# An antibody Fv against sporulation protein YabP

The target, YabP from Lachnospiraceae: MEEQRQRAKPHKVMLDKRAHAMISGVQEVVSFDEKEVILETEQGTLTIKGEDLKVSRLTVEQGEVDIGGRMDSFVYSESRGRKAQGESFLGRLFK

The starting Fv: VH: EVQLQQSGAELVRPGASVKLSCTTSGFPIKKYNIHWVKQRPEQGLEWIGRLITRIDEAKYDPKFQGKATITVDTSSNTAYLHLSSLTSEDTAVYYCDGFRFLGMVDYWGPGTSVTVSS VL: DIVMTQSPSSLTVTTGEKVTMTCKSSQSLDNSFEGIDLLTWYQQKPGQSPKLLIYWASRRASGVPDRFTGSGSGTDFTLSISGVQAEDLAVYYCQNYLGSPWTFGAGTKLELK

This is the structural model for those sequences.
């Protein structure tokens, strides 16, 4: 029985015409403005860059966010500590 | 209880630099975004910039580009405002404001007075 | 840049009166999610740090008395205080939260007779 651990919504992004994104598995809206939306997800911190970005729907209890505008990039990072650790490891071992 | 603590008053000469600090207690600073706000004597509030502490990203009002630099040290729960090439126009109280967008909770520090005088 | 214009610059009233002040933005603050306008109101009492009163144009922050009411949408916003009390002596600022820079209005000073 995996019931309790599967109550969290899986993280998914559906992007239509680079103009509308429907995003699930969102734990927090960290920040947004017309050029940048930052979300905390179960898969890490998602940074979305673009133009004229607007959050068109936010369902806090279900962890769903819809974003409109022109979307240029979707970039995931780990928590700051994990990202710094990972970068340091790779940078030192293979350079 | 969430509280922001700010460094003490500064009396500095024109042309110098100053680095102001804002420390959270009760919560990790990375749980909050940080605004920095300037208030000159007898004047209103001016937004300097904000820091997204989780990804260490700052954005500034164009008026403060080159004047202000906002940084964070999450291990010490401290955000910093560095002001360079100080003039009399920089004499003000500088506030940090910790906020979270969802739920719109914010906490203001007590402010740091900076006086630029020869 | 979004310009925030507050009016009037000051008000003098007696306790118990209703006070209304306005904030106008140079462009719409409607972010379109659930009819939310990204405007905040702050109160700054003499000698104190600012305090959040109203967010998303109309939502009272925790601990803010019911006599404070935010309203408006798009470019035109209003802060009303029903039954002003002596403790309401302050400067009230609006701030755009839609786009960088997150500019403040010049403030409305509330004075009591």
């Amino acid at each position: 029985m995996e019931e309790q651990r599967q109550r969290a919504k899986p993280h998914k992004v559906m992007l239509d015409k680079r103009a509308h994104a429907m995003i699930s598995g969102v734990q927090e809206v960290v920040s947004f403005d017309e050029k940048e939306v930052i979300l905390e997800t179960e898969q890490g911190t998602l940074t979305i860059k673009g133009e004229d970005l607007k959050v068109s729907r936010l369902t806090v209890e279900q962890g769903e966010v819809d974003i409109g505008g022109r979307m240029d990039s979707f970039v995931y990072s780990e928590s700051r500590g994990r990202k710094a650790q990972g970068e340091s490891f790779l940078g030192r071992l293979f350079k | 209880e969430v509280q922001l603590q700010q460094s003490g008053a500064e009396l500095v000469r024109p042309g110098a630099s100053v680095k102001l600090s804002c420390t959270t207690s009760g919560f990790p600073i990375k749980k909050y975004n940080i605004h920095w706000v300037k208030q000159r004597p007898e004047q209103g509030l001016e937004w300097i910039g904000r820091l997204i502490t989780r990804i260490d990203e700052a954005k500034y009002d164009p008026k403060f580009q080159g004047k202000a630099t906002i940084t964070v040290d999450t291990s010490s729960n401290t955000a910093y405002l560095h002001l360079s090439s100080l003039t009399s126009e920089d004499t003000a109280v500088y506030y940090c404001d910790g906020f979270r967008f969802l739920g719109m909770v914010d906490y203001w520090g007590p402010g740091t007075s900076v006086t630029v005088s020869s | 840049d979004i310009v925030m214009t507050q009016s009037p610059s000051s008000l003098t009233v007696t306790t118990g009166e209703k006070v209304t002040m306005t904030c106008k933005s140079s462009q719409s603050l409607d972010n379109s999610f659930e009819g939310i306008d990204l405007l905040t109101w702050y109160q700054q009492k003499p000698g104190q740090s600012p305090k959040l009163l109203i967010y998303w144009a109309s939502r009272r922050a925790s601990g803010v008395p019911d006599r404070f009411t935010g309203s408006g949408s798009g470019t035109d916003f209003t802060l009303s205080i029903s039954g002003v009390q002596a403790e309401d002596l302050a400067v009230y600022y609006c701030q755009n939260y839609l786009g960088s820079p997150w500019t403040f209005g010049a403030g409305t000073k509330l004075e009591l007779k």

Numbering is sequential along each chain, not by an antibody scheme. All structures and binding outcomes here come from computation, not experiment.

The site consists mainly of target strands, around Q27–E40 and K54–L58, with helical V60 and E61 alongside. It mixes acidic side chains (E28, D33, E36, E40) with nonpolar ones (V29, V30, F32, V55, L58). The starting Fv is the first running best.

## Trial 1: heavy N33Y, light N31W

Heavy N33 hydrogen-bonds to the backbone of target V30, and light N31 rests against target F32 and K54. With both made aromatic, the variant comes out behind in the prediction. It cannot be placed reliably, so a lost hydrogen bond or crowding is only a possible explanation.

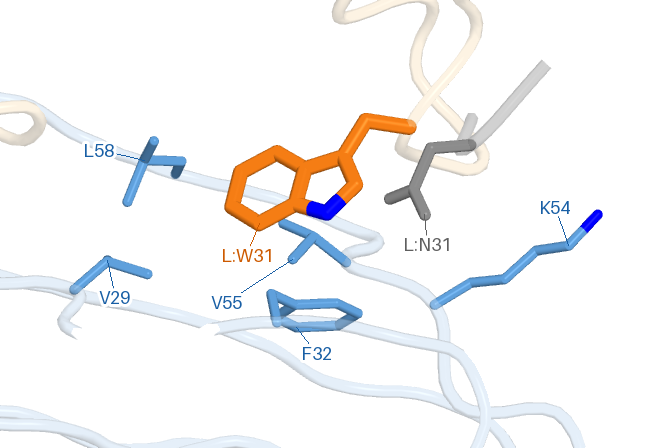
Light N31W near target F32, K54 and V55, with the old side chain gray, the new one orange and target residues blue. Each close-up shows one of several predicted models, with close polar atoms joined by dashes; only those that persist from model to model count as bonds in the text.

## Trial 2: light E34P/W102F

Light E34 grazes target S56 and R57, while light W102 grazes target F32 and D33. The prediction puts the proline and phenylalanine pair behind the running best. No dependable pose emerges to explain why.

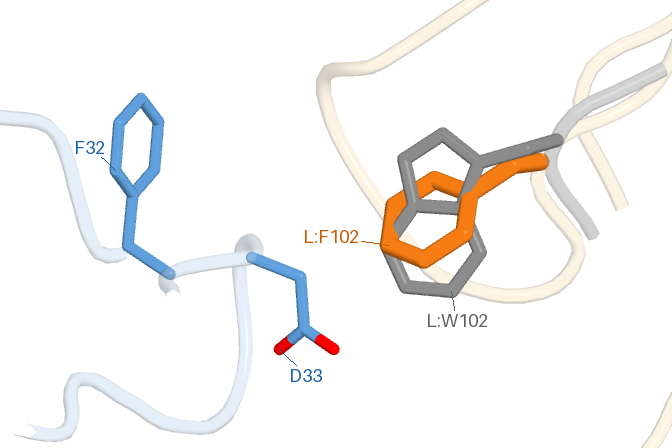
Light W102F beside target F32 and D33.

## Trial 3: heavy R54N/K59Y, light F33Y

Heavy R54 forms salt bridges with target E28 and E40, as heavy K59 does with target D33 and E36. Light F33 lies against target S56 and R57 and shares a backbone hydrogen bond with target V55. This variant falls behind in the prediction, its placement uncertain. Removing two positive charges from an acidic site plausibly contributes.

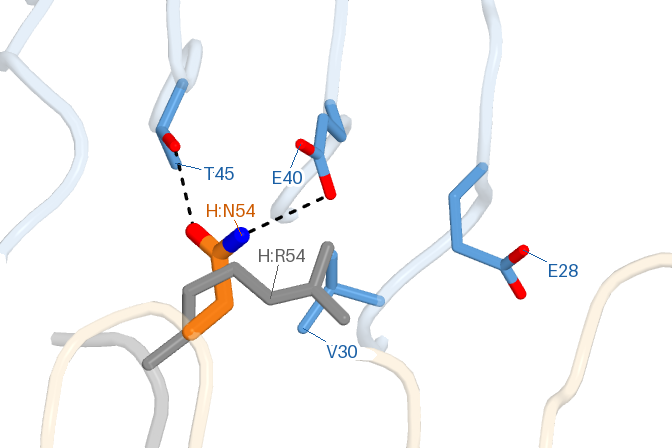
Heavy R54N with target E28, V30, E40 and T45.

## Trial 4: heavy I52P/F101N, light F33L

Heavy I52 contacts target S31 and I38, heavy F101 covers target V29 and F32, and light F33 runs along target V55–R57. The three mutations come out behind in the prediction, without a trustworthy pose. Reduced nonpolar contact or backbone strain from proline could be responsible.

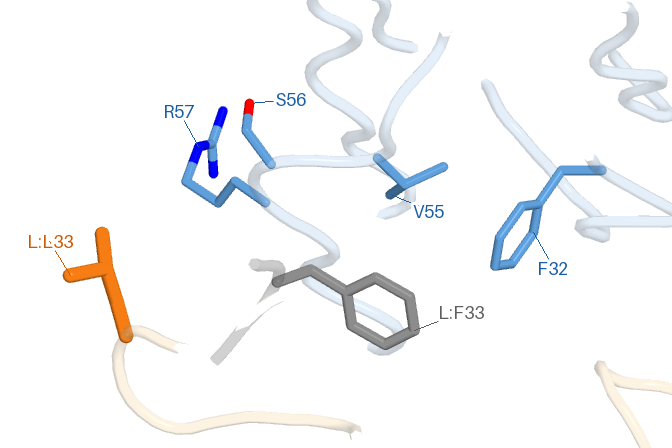
Light F33L, overlaid on the earlier pose, with target F32 and V55–R57.

## Trial 5: heavy K30R, light S32F/E34P

Heavy K30 has no consistent target partner. Light S32 only brushes target V55 and S56, and light E34 target S56 and R57. The variant comes out far ahead in the prediction and becomes the running best.

In a shifted pose, light F32 nestles among target F32, D33, V37, L53, K54 and V55, hydrogen-bonding backbone to backbone with the last. Light P34 meets target V55 and S56, while heavy R30 just reaches target S79. Heavy K31 and R100 gain salt bridges to target E40, as bridges to target E28 and E36 disappear. Burial of the new ring is the likeliest benefit, although no mutation is isolated.

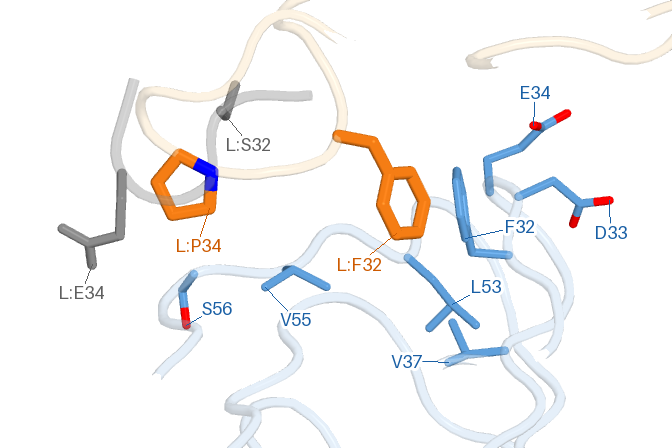
Light S32F/E34P near target F32, V37, L53, V55 and S56, with the old binder overlaid on the new pose.

## Trial 6: light F33Y/P34G/L98K

Light F33 now touches target F32, V55 and L58, light P34 sits against target V55 and S56, and light L98 skims target F32. The prediction places this combination far behind.

The pose moves, light Y33 meets target S56 and G68 instead, and light G34 and K98 make only faint contacts. Heavy K31 and R100 lose their bridges to target E40. An added hydroxyl and a flexible glycine may unsettle the loop's nonpolar fit.

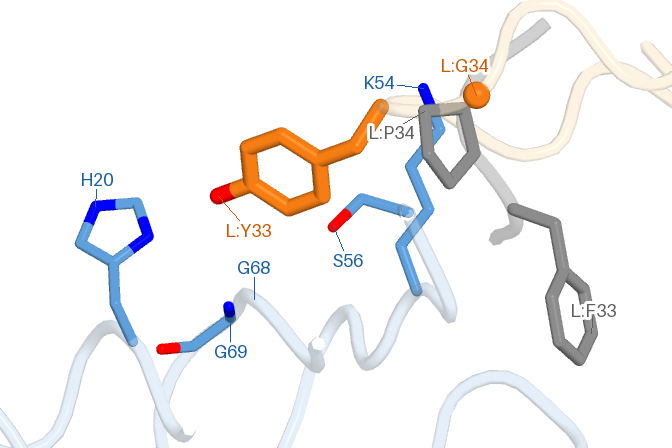
Light F33Y/P34G near target K54, S56 and G68, with the old binder overlaid on the new pose.

## Trial 7: heavy R50Y/R100I, light F33L

Heavy R50 hydrogen-bonds to target S31. Heavy R100 engages the target's Q27 backbone, E28 and E40, while light F33 contacts target F32, V55 and L58. Together the mutations land far behind in the prediction.

Heavy Y50 keeps the hydrogen bond, but heavy I100 has no steady partner, and light L33 lies against target R57 and L58 in an altered pose. Isoleucine cannot supply arginine's charge or side-chain hydrogen bonds, which probably explains part of the loss.

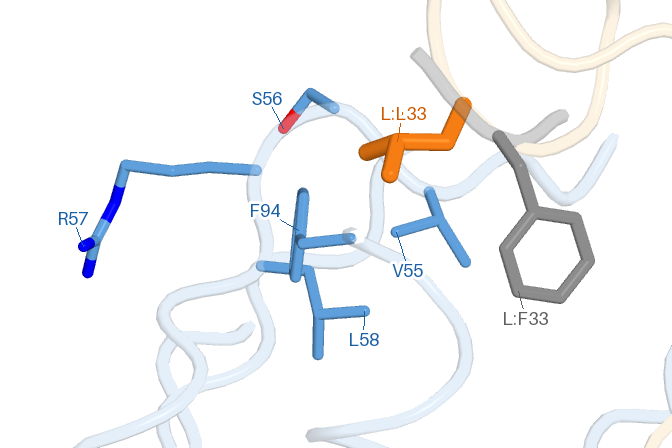
Light F33L near target V55–L58, with the old binder overlaid on the new pose.

## Trial 8: heavy I52L/V105I

Heavy I52 touches target V30, whereas heavy V105 makes no lasting contact. This conservative pair comes out ahead in the prediction and is carried forward.

Heavy L52 reaches both target V30 and S31, and heavy I105 still has no regular partner. Leucine's different branching may fit the strand better, though an indirect effect of heavy I105 is also possible.

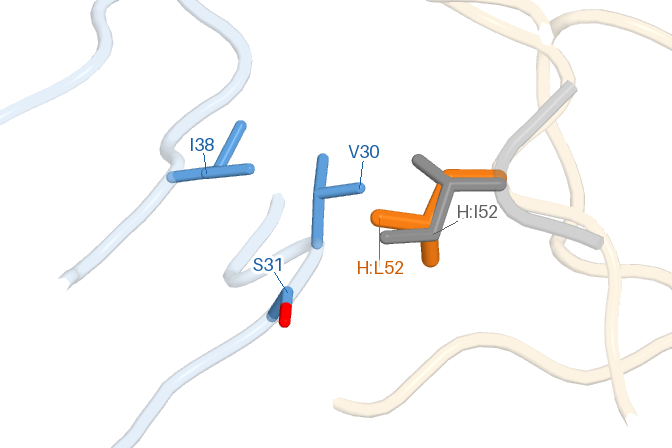
Heavy I52L with target V30, S31 and I38.

## Trial 9: heavy F101L/L102N, light W56D

Heavy F101 and L102 both hydrogen-bond through their backbones to target E28 and between them cover target V29, F32 and L58. Light W56 leans on target V60. In the prediction, the variant finishes behind the running best.

The pose shifts. Heavy L101 still covers target V29 and F32, and heavy N102 bonds to the backbone of target V29 but gives up target L58. Light D56 loses hold of target V60. Polar groups seem poor replacements against this nonpolar patch.

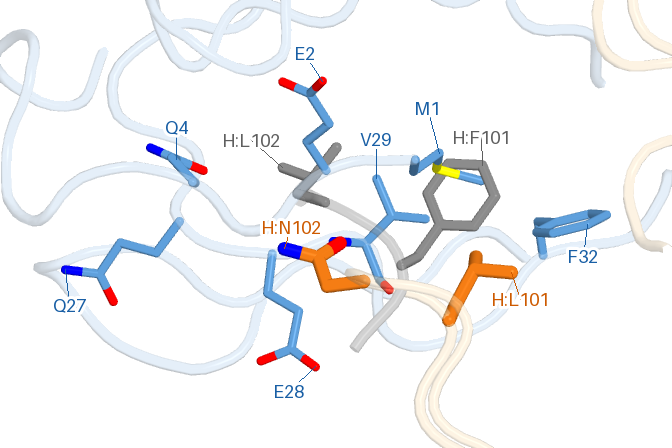
Heavy F101L/L102N with target Q27, E28, V29 and F32.

## Trial 10: heavy P28T/G103F

Heavy P28 has no regular target contact, and heavy G103 only skims target V60. The pair comes out about level in the prediction, so the running best stays.

Heavy F103 settles against target V60 and E61, while heavy T28 remains unengaged. Heavy R100 gains a salt bridge to target E28 but loses its bond to target Q27. Gains and losses may cancel.

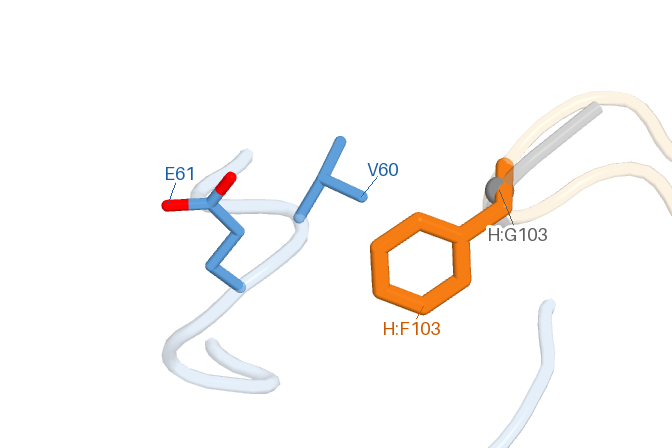
Heavy G103F beside target V60 and E61.

## Trial 11: heavy L52W/R100I/F101K

Heavy L52 contacts target V30 and S31, heavy R100 engages target Q27, E28 and E40, and heavy F101 covers target V29 and F32. Replacing all three leaves the design far behind in the prediction.

In the displaced pose, heavy W52 touches target V30 and L90, heavy I100 scarcely reaches target E28, and heavy K101 turns to target V60. Heavy N33 loses its hydrogen bond. The chemistry appears reversed, with a hydrocarbon where acids were paired and a charge where nonpolar surface was covered.

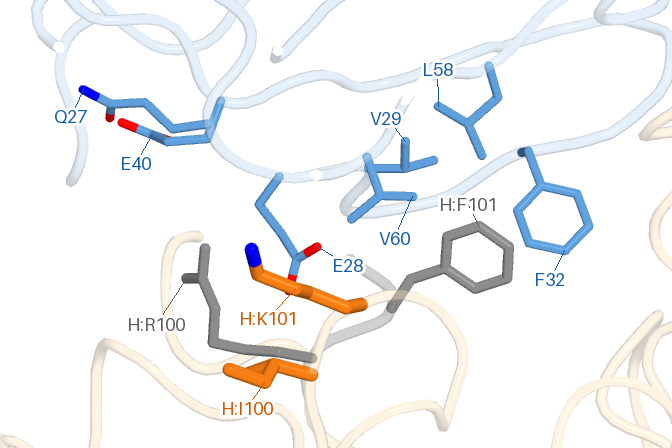
Heavy R100I/F101K with target E28, V29, F32, E40 and V60.

## Trial 12: heavy R30K, light F32S

Both mutations restore starting residues. Heavy R30 now rests against target R80, and light F32 sits among target F32, D33, V37 and L53–V55. The reversion comes out far behind in the prediction and yields no reliable pose.

Light P34 is still present, so it seems insufficient without these two. The ring's extensive contacts make it the likelier loss, but heavy R30 cannot be excluded.

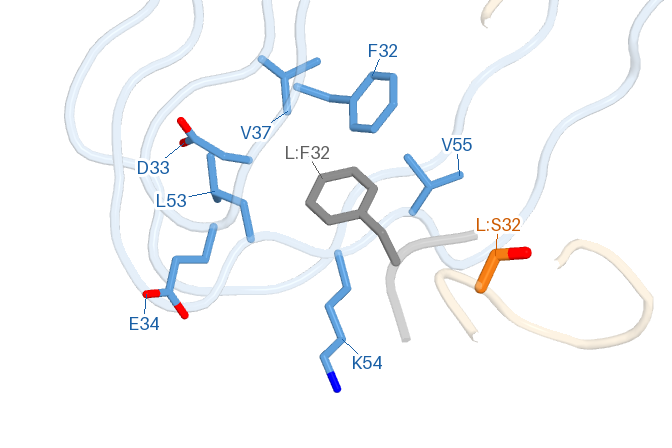
Light F32S, overlaid on the earlier pose, with target F32, V37, L53 and V55.

## Trial 13: heavy R54W/D56N/F101M

Heavy R54 lies against target V30 and pairs with target E40, heavy D56 has no steady partner, and heavy F101 covers target V29 and F32. The prediction puts the variant far behind.

Heavy W54 spreads over target E28, V30 and E40, replacing the salt bridge with a hydrogen bond, and heavy N56 reaches target R80. Heavy M101 gives up target V29, and light P34 loses its packing. The new contacts apparently cannot repay the lost charge pairing and nonpolar fit.

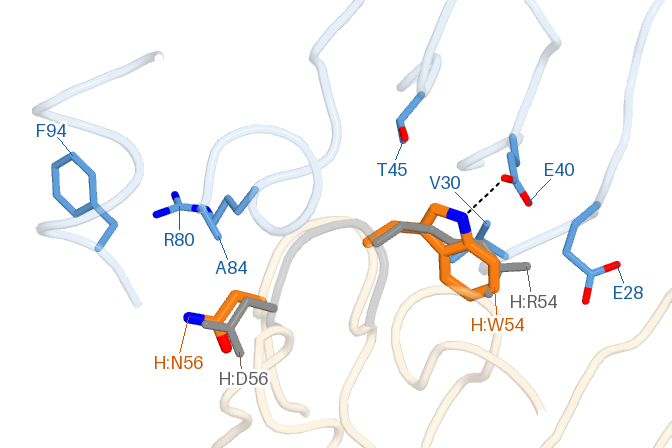
Heavy R54W/D56N with target E28, V30, E40 and R80.

## Trial 14: heavy R30N, light F32E

Asparagine replaces the heavy arginine beside target R80, and glutamate replaces the light phenylalanine among target F32, D33, V37 and L53–V55. This pair ends far behind in the prediction, with no credible placement. A carboxylate would probably be costly to bury among nonpolar residues and beside target D33, though again both positions change together.

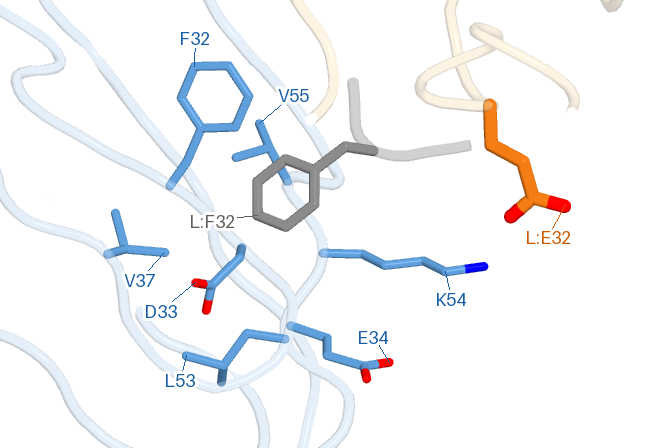
Light F32E, overlaid on the earlier pose, with target F32, D33, V37 and V55.

## Trial 15: heavy G103F, light S100T/P101I

Heavy G103 lightly touches target V60, and neither light S100 nor P101 has a consistent partner. The variant comes out ahead in the prediction and becomes the running best.

Heavy F103 covers target V60 and E61, light T100 meets target S31 and F32, and heavy R100 gains a salt bridge to target E28. Light I101 makes no steady contact. Since heavy G103F was level when paired with heavy P28T, the light mutations probably contribute, perhaps through threonine's extra methyl group or a changed loop shape.

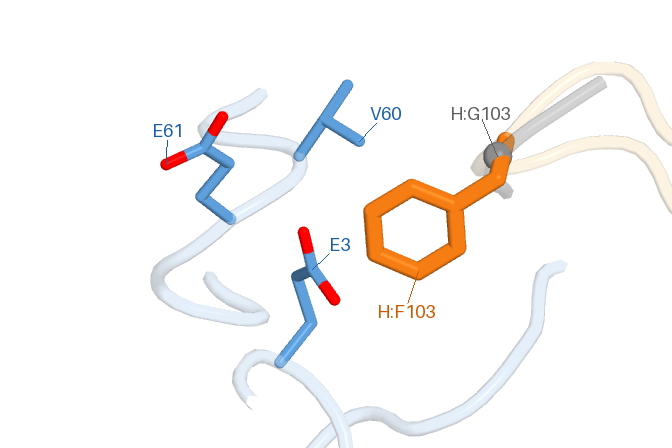
Heavy G103F with target E3, V60 and E61.

## The resulting design

The overall best carries heavy K30R/I52L/G103F/V105I and light S32F/E34P/S100T/P101I. It comes out far ahead of the start in the prediction, with a confidently modelled interface.

Its sequence: VH: EVQLQQSGAELVRPGASVKLSCTTSGFPIRKYNIHWVKQRPEQGLEWIGRLLTRIDEAKYDPKFQGKATITVDTSSNTAYLHLSSLTSEDTAVYYCDGFRFLFMIDYWGPGTSVTVSS VL: DIVMTQSPSSLTVTTGEKVTMTCKSSQSLDNFFPGIDLLTWYQQKPGQSPKLLIYWASRRASGVPDRFTGSGSGTDFTLSISGVQAEDLAVYYCQNYLGTIWTFGAGTKLELK

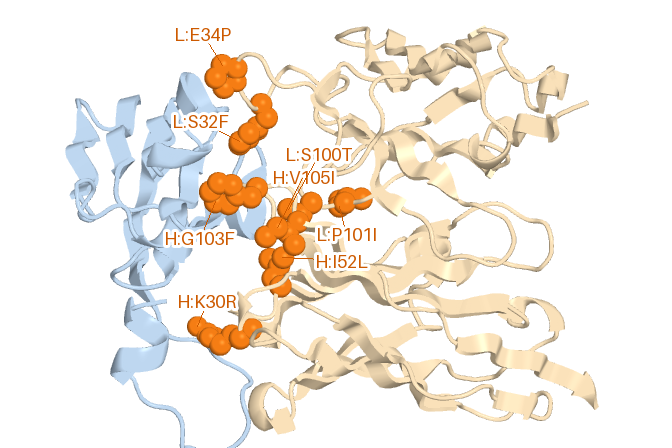
The final complex, with the target pale blue, the binder pale orange and side chains that differ from the start as orange spheres.

## What YabP wants from a binder

The predictions favor phenylalanine at light 32, lodged between target F32 and L53–V55 with a backbone hydrogen bond to target V55. Light F33 and P34 extend that nonpolar contact. Heavy F101 and L102 form a second hydrophobic anchor over target V29, F32, L58 and V60, their backbones bonding to target E28.

They also favor arginines at heavy 54 and 100, facing target E40 and E28, and retain heavy N33 as a small partner for the target V30 backbone. Heavy L52, heavy F103 and light T100 add packing, though their individual worth is unresolved.

Changes to avoid, all judged in combinations, are small polar or acidic residues at light 32, loosening the neighboring loop, polar side chains at heavy 101 or 102, and removing the positive charges that face the target's acids.